# Engineering an antibody Fv against a GyrI-like protein

The target is a bacterial GyrI-like small molecule binding domain-containing protein.

Target sequence: MGCDVWSVLTSVKEALYEPIGMWMPKKLMPENTSLYVQGVELPMDYDKEIPEGYEIITLEPCTMMIFQGEPYDDDNFMSEISEIFNHIEQFNPEIYGYQWAPEVAPRFQLAPMGYRGYIEARPVTKC

Starting antibody Fv, numbered sequentially along each chain: VH: EVQLVESGGGLVQPGGSLRLSCAASGFTVKDSLNHWVRQAPGKGLEWVASIWKLIQFYSYADSVKGRFTISADTSKNTAYLQMNSLRAEDTAVYYCARETKDDKGTLRIYWGQGTLVTVSS VL: DIQMTQSPSSLSASVGDRVTITCRASQSISKRFAWYQQKPGKAPKLLIYSSKKLQSGVPSRFSGSRSGTDFTLTISSLQPEDFATYYCQQVNFYPGIWLTFGQGTKVEIK

This is the structural model for those sequences.
């Protein structure tokens, strides 16, 4: 048990994107467990062995609404992330013909790096 | 005056459970990033877990993942650490720390006094 | 695997000496760095945040600097109350938010 999660996730050559944080719908998680997980997106035909302590979850196709804040100095990460998060919480997707669909797919967070801004995605469906 | 007070430490058998509390007082802001940091006797500081309730963020050290659960109750201004399946190597003083903005919008970090957890037969 | 390697692990100095403690991060990914002071039986006390910014109430004899992945805490003129253990600490933003501490440097009076 010597490897940390970050080392394992960044070593996956087949990953489609960087490691991400996810808040899973309750129906996809065992009872009495945290809904927050970290992982990488894999090709649908991935067939390599899975390290102990990790699982593959297949998600149905889903439309995601993506939010990105302005770039910020990492020294100010709490203030900057709080501001964009509050803006996302107040956002009404019905303006664009969508509605929030939190039971359909995870809420996604990319690493909160200041140079690119805070990036989060939330599932939606068409009204 | 701002203050963090840990409680819930004590002596417990291996495999047992404890719940630590970190009660905050004197803080006027709702948004905070709360940490648990432990220090084994004669050893350095080791980060354990963090919670940022506002954005529903949770993070754990690999050594405690799956055994410990961090939580917070903003109405009571209190953070918690539920420790299950305790092991001898979990023996430490557990500090809570809170990052938050002060009245001027400046980030501050505050520390509690620590609470001792001893895991021994 | 991100590690903070702190040196020296201990040092002896006299009141009035200039003291330098170094911390090296195994990877440079533009993270916040902090320095803490801890006295026996007490909680850590923040001295420096964001690599070089002095926390309110901390004497100006403390300063921090950065060169690449090397971070330095300097005490320009050591005082009797500065005998303590010092820790560097990094806030990591990849893949999420998590913390690492250096192993500590004990500063003793000689």

All structures and binding effects described here are predicted by computation, not measured in a laboratory.

## The light-chain CDR3 loop

Trial 1 introduces light-chain F93Y and P95L, and the predicted effect is positive. Tyr93 keeps the phenylalanine's contacts with target Asp74, Phe77 and Pro112, while adding hydrogen bonds to Asp74 and the Pro112 backbone. Pro95 rests only against target Trp6, whereas Leu95 also reaches Pro19, Ile20, Gln38, Gln109 and Ala111, and its backbone hydrogen-bonds to Tyr36 and Gln38.

Tyrosine supplies a hydroxyl, and leucine supplies both reach and a backbone NH that proline lacks. Either could explain the gain. The pose also shifts, and heavy-chain hydrogen bonds to target Arg107 disappear. This double mutant becomes the working design.

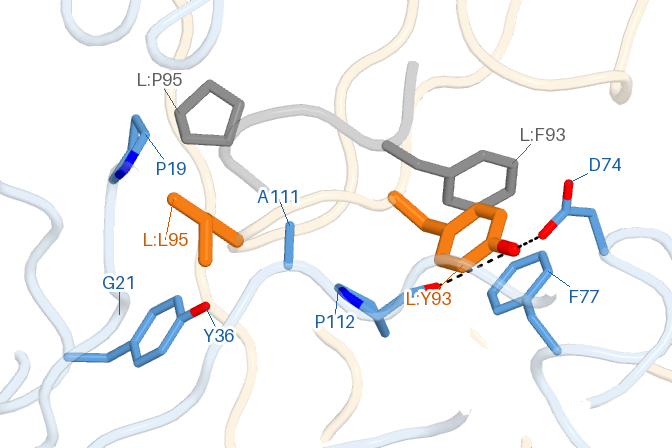
Light-chain F93Y and P95L near target Tyr36, Asp74, Phe77 and Pro112, with the old binder laid onto the new pose, old side chains gray, new ones orange and target residues blue. In every panel, a dashed line is a polar contact in that particular model; the text follows the consensus of the predictions, so the two can differ.

## The heavy-chain CDR1 and CDR2 loops

In trial 2, heavy-chain Y58P has a negative predicted effect. Tyr58 only grazes target Ser34, Tyr36 and Gln38, and proline still grazes the first two, so little changes locally. Farther away, light-chain Asn92, Tyr93 and Leu95 lose hydrogen bonds to target Asp4, Pro112 and Tyr36, respectively. Proline may constrain CDR2 in a way that alters how the whole Fv sits. Tyr58 stays.

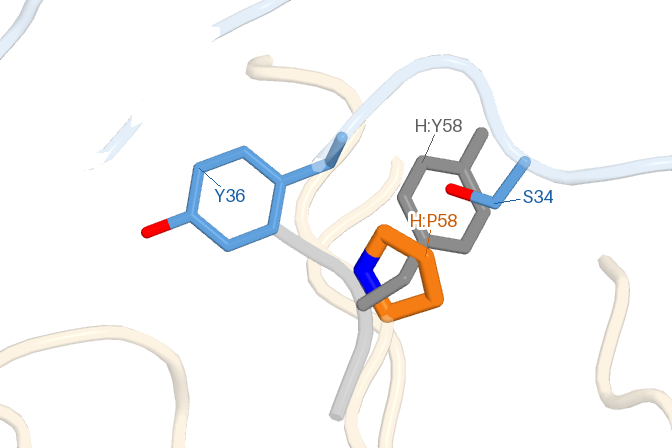
Heavy-chain Y58P beside target Ser34 and Tyr36.

Trial 3 pairs heavy-chain S32I with F57W, and the predicted effect is neutral. Ser32 has a marginal contact with target Met78, while isoleucine makes no lasting contact. Trp57 retains the phenylalanine's packing against target Tyr36, Trp23 and Gln109, adding contact with Pro112 and a hydrogen bond to Gln109. Light-chain Asn92, meanwhile, loses its bond to target Asp4. The added contacts bring no net benefit in this pairing, and neither mutation is kept.

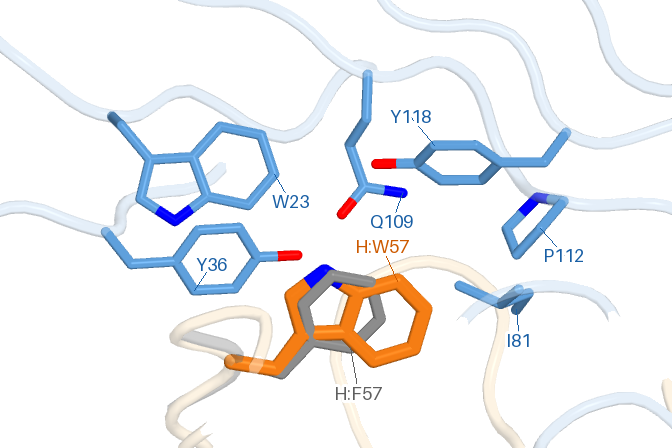
Heavy-chain F57W among target Trp23, Tyr36, Gln109 and Pro112.

Heavy-chain D31E, in trial 4, is also predicted to be neutral. Asp31 hydrogen-bonds to target Ser82, but the longer glutamate merely brushes Met78. A salt bridge between light-chain Lys53 and target Asp75 is lost too, suggesting that neither polar link is essential. The working design keeps Asp31.

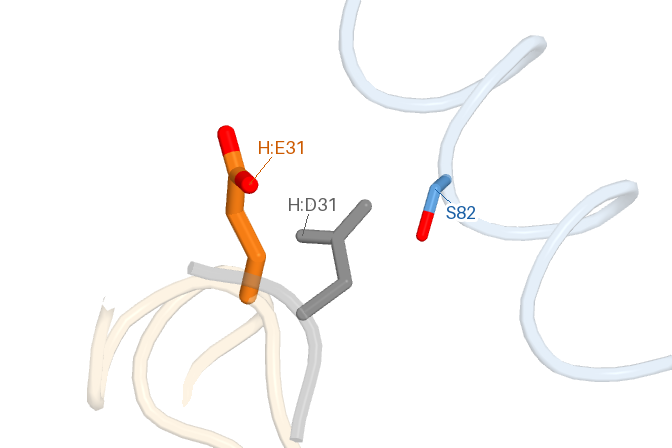
Heavy-chain D31E near target Ser82.

## The light-chain CDR1 and CDR3 surface

Trial 5 makes the single light-chain mutation R32L, with a positive predicted effect. Arg32 lies against target Phe77, and leucine contacts both Phe77 and Asp75. Nearby, light-chain Ser30 meets target Asp74, and light-chain Tyr93 gains a hydrogen bond to target Tyr72. The light chain also trades the bond between its Asn92 and target Asp4 for one between its Asp1 backbone and target Ser7.

Arginine might seem the natural partner for this acidic loop, but it forms no salt bridge here. Leucine probably covers the exposed phenyl ring without the cost of partly burying a charge. R32L joins the working design.

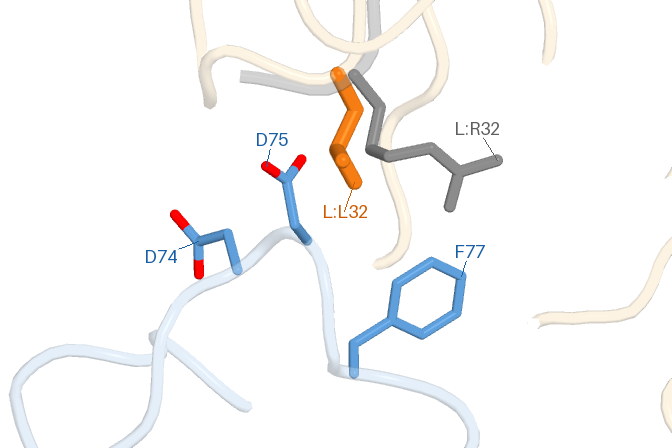
Light-chain R32L beside target Asp74, Asp75 and Phe77.

Trial 6 combines heavy-chain D31F with light-chain Y94N. The predicted effect is strongly negative. Phe31 gives up the hydrogen bond to target Ser82 and scarcely reaches Met78 and Asn86. Tyr94 spans target Trp6, Ala111, Pro112 and Met113, whereas asparagine holds only the first two. Heavy-chain Phe57 also leaves target Tyr36.

Because the Ser82 bond is dispensable in trial 4, the small polar residue on a largely nonpolar patch is a plausible cause. A bulky, poorly buried Phe31 could contribute as well. Both mutations are discarded.

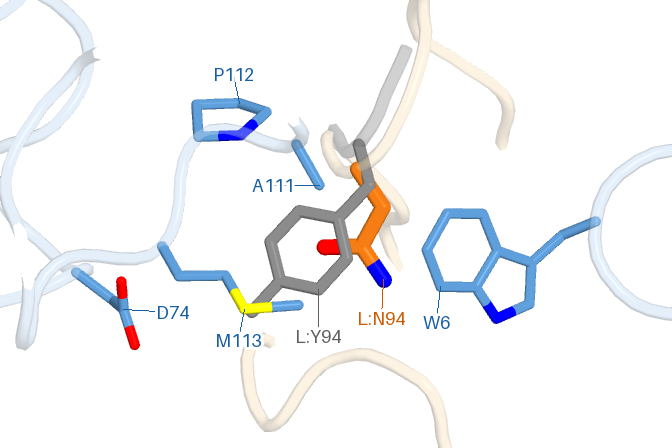
Light-chain Y94N with target Trp6, Ala111, Pro112 and Met113.

For heavy-chain Y58R and light-chain Y93R, tested in trial 7, the predicted effect is negative. Tyr58 now packs against target Ser34, and arginine loosens that contact. The change at position 93 is more extensive. Tyrosine hydrogen-bonds to target Tyr72, Asp74 and the Pro112 backbone while lying against Phe77 and Ile81, but arginine retains only Phe77.

This site seems to suit an aromatic ring with a polar tip better than a flexible cation, although the heavy-chain mutation may share the blame. Both tyrosines stay.

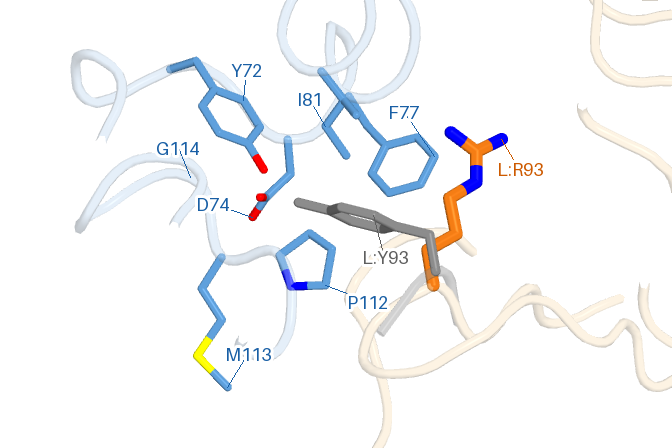
Light-chain Y93R among target Tyr72, Asp74, Phe77, Ile81 and Pro112.

Trial 8, heavy-chain T100I with light-chain L95I, gives a neutral prediction. Either residue at position 100 only skims target Met78. Ile95 preserves packing with target Trp6, Ile20 and Gln38 and the backbone hydrogen bond to Gln38, but loses Pro19, Gln109, Ala111 and the bond to Tyr36. An aliphatic side chain that holds the central contacts appears sufficient. The working design is unchanged.

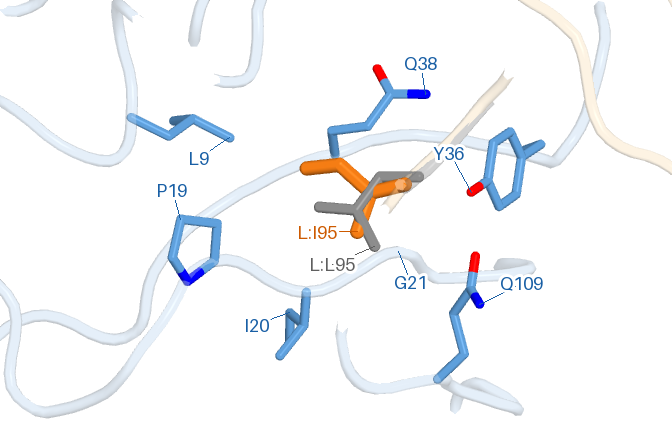
Light-chain L95I near target Pro19, Ile20, Tyr36 and Gln38.

In trial 9, light-chain L95I returns alongside light-chain Y93L, and the predicted effect is negative. Ile95 again contacts target Trp6, Ile20 and Gln38, though now without a backbone hydrogen bond. Leu93, like arginine before it, keeps only target Phe77. Light-chain Ser30, Leu32 and Tyr94 also lose some packing.

Since L95I is tolerated in trial 8, Y93L is the likelier cause. Hydrophobicity alone apparently cannot replace the tyrosine's reach and hydrogen bonding. Neither mutation is adopted.

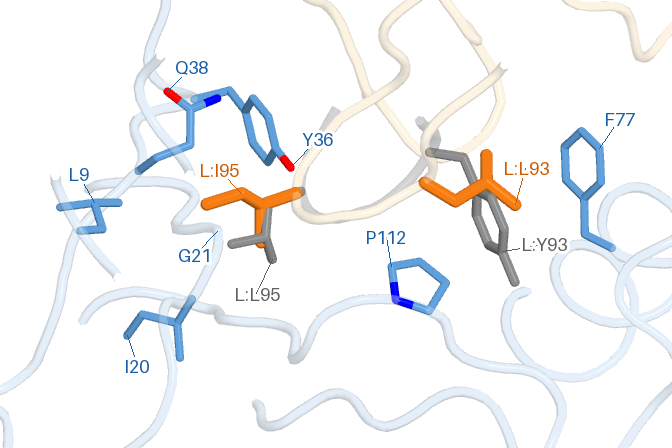
Light-chain Y93L and L95I with target Ile20, Gln38, Phe77 and Pro112.

The predicted effect of light-chain K31S, in trial 10, is neutral. Lys31 forms salt bridges with target Asp73 and Asp75, whereas serine has no persistent partner, and light-chain Ser30 loses target Asp74. The contacts alone would suggest a penalty. Surface salt bridges often contribute little, however, because water solvates the separated charges well, and that may apply here. Lys31 is retained.

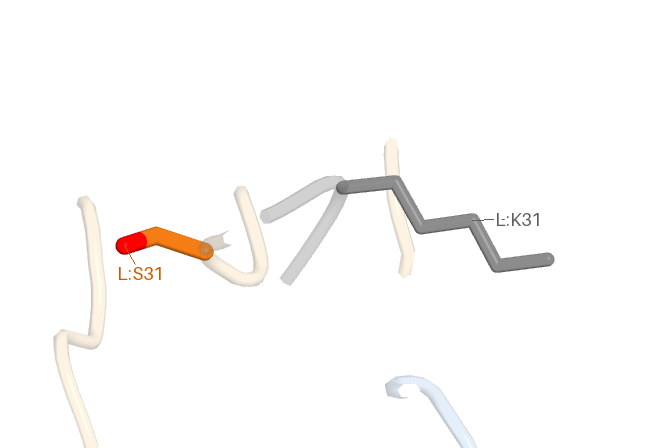
Light-chain K31S, with the old binder laid onto the new pose and no target residue close enough to draw.

Trial 11 brings together light-chain L32V and L95Y, with a strongly negative predicted effect. The shorter Val32 loses target Phe77 and only grazes Asp74 and Asp75. Tyr95 lies against target Trp6, Thr10 and Pro19, with a backbone hydrogen bond to Trp6, abandoning the leucine's links to Ile20, Tyr36 and Gln38. Light-chain Tyr93 also parts from target Tyr72.

Valine may be too short for one site and tyrosine too bulky for the other, but their effects cannot be separated. Both leucines remain.

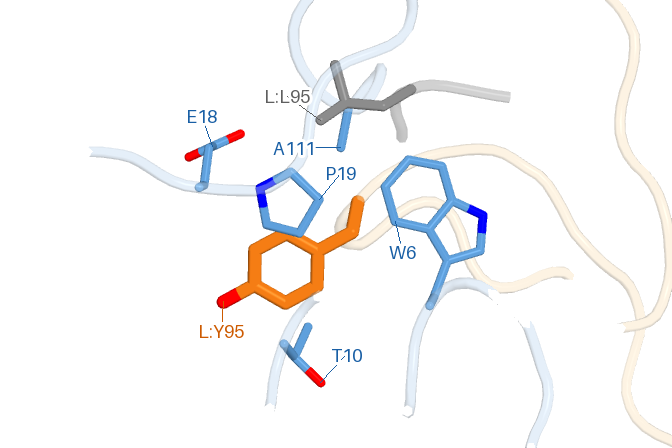
Light-chain L95Y near target Trp6, Thr10 and Pro19, with the old binder laid onto the new pose.

## The heavy-chain loops around target Met78

Trial 12 introduces heavy-chain F57L and K101Q, and the predicted effect is positive. Leu57 keeps target Tyr36 but releases Trp23 and Gln109. In CDR3, Lys101 contacts target Met78 and hydrogen-bonds to the Asp75 backbone. Glutamine extends this bonding to the backbones of Met78 and Ser79, and packs against Asn76, Met78 and Ser79. Elsewhere, heavy-chain Ile55 regains its backbone bond to target Arg107, while light-chain Leu95 loses its bond to target Tyr36.

An amide can both donate and accept hydrogen bonds, which plausibly suits the exposed backbone where this target loop enters a helix. Neither mutation is tested alone, so the gain belongs to the pair, and both enter the working design.

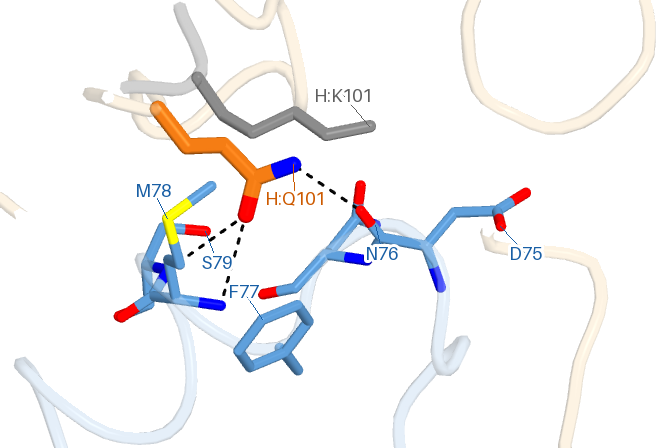
Heavy-chain K101Q beside target Asp75, Asn76, Met78 and Ser79.

Heavy-chain Q101S and light-chain Y94P follow in trial 13, with a negative predicted effect. Serine loses the glutamine's hydrogen bonds and makes only faint contact with target Asp75, Met78 and Ser79. Pro94 keeps target Trp6 but not Ala111 or Met113, and neighbouring light-chain Tyr93 loses its bond to the target Pro112 backbone. Insufficient reach at position 101, a constrained loop at position 94, or both could be responsible. The pair is set aside.

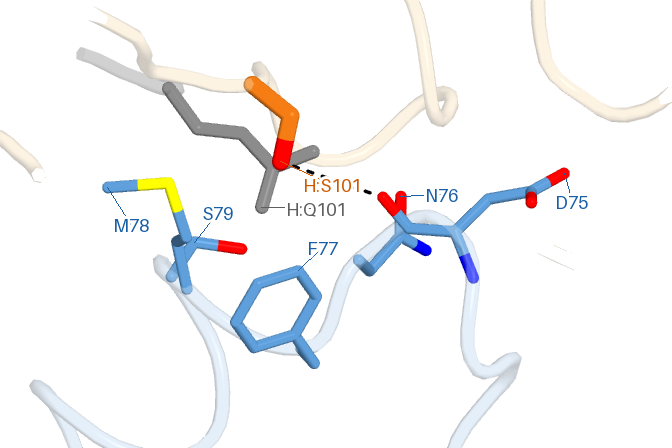
Heavy-chain Q101S alongside the target segment from Asp75 to Ser79.

Trial 14 couples heavy-chain L33I to light-chain Y94H, and the predicted effect is neutral. Isoleucine contacts target Met78 just as leucine does. His94 exchanges the tyrosine's packing against target Trp6, Ala111 and Met113 for a hydrogen bond to the Pro112 backbone, while light-chain Tyr93 loses its own bond to that residue.

This qualifies trials 6 and 13: the packing of Tyr94 can be lost without a clear penalty, perhaps when another ring offers a compensating interaction. Neither mutation is carried forward.

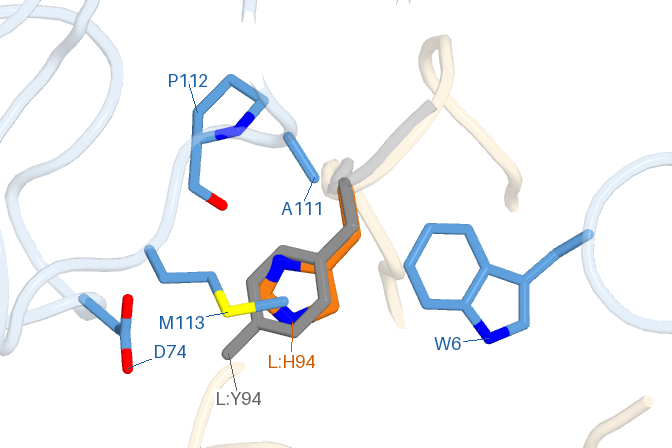
Light-chain Y94H near target Trp6, Ala111, Pro112 and Met113.

Trial 15 tests heavy-chain L33I alone, and the prediction is again neutral. Isoleucine keeps target Met78 and adds Phe77, yet the two isomers seem interchangeable here. This also suggests that L33I is not masking a substantial cost of Y94H in trial 14. Leu33 stays.

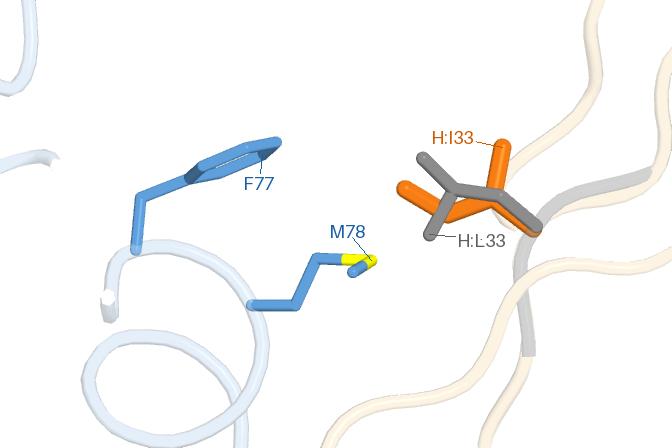
Heavy-chain L33I beside target Phe77 and Met78.

## The interface as a whole

The best design is the working design from trial 12, carrying light-chain R32L, F93Y and P95L with heavy-chain F57L and K101Q. Its predicted improvement over the starting Fv is large, and its interface is modelled with confidence.

Final sequence: VH: EVQLVESGGGLVQPGGSLRLSCAASGFTVKDSLNHWVRQAPGKGLEWVASIWKLIQLYSYADSVKGRFTISADTSKNTAYLQMNSLRAEDTAVYYCARETQDDKGTLRIYWGQGTLVTVSS VL: DIQMTQSPSSLSASVGDRVTITCRASQSISKLFAWYQQKPGKAPKLLIYSSKKLQSGVPSRFSGSRSGTDFTLTISSLQPEDFATYYCQQVNYYLGIWLTFGQGTKVEIK

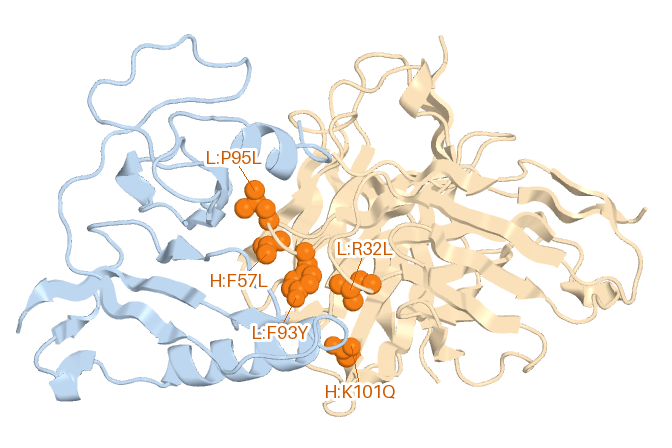
The whole final complex, with the target pale blue, the binder pale orange and side chains that differ from the start as orange spheres.

The predictions favor a binder that surrounds target Phe77, Met78 and Ile81 with nonpolar surface and places neutral hydrogen-bonding groups at the edges. In the light chain, this means leucine at position 32 against target Phe77, and tyrosine at 93 bridging target Tyr72, Asp74 and Pro112. Position 95 favors a medium aliphatic residue, leucine or isoleucine, between target Trp6, Ile20 and Gln38, while position 94 accepts tyrosine or histidine.

In the heavy chain, the favored combination is Gln101, reaching the target backbone around Met78, with Leu57 against target Tyr36. Heavy-chain Trp52, Leu54 and Ile55 cover the target helix from Phe77 to Phe85, although no trial varies them.

The predictions disfavor proline at heavy-chain position 58. With less certainty, because the mutations come in pairs, they also disfavor heavy-chain Phe31, Arg58 and Ser101, and light-chain Val32, Arg93, Leu93, Asn94, Pro94 and Tyr95. Positive charge facing the target's acidic loop shows no clear predicted benefit, so side-chain shape, reach and hydrogen bonding appear to be better guides than charge matching.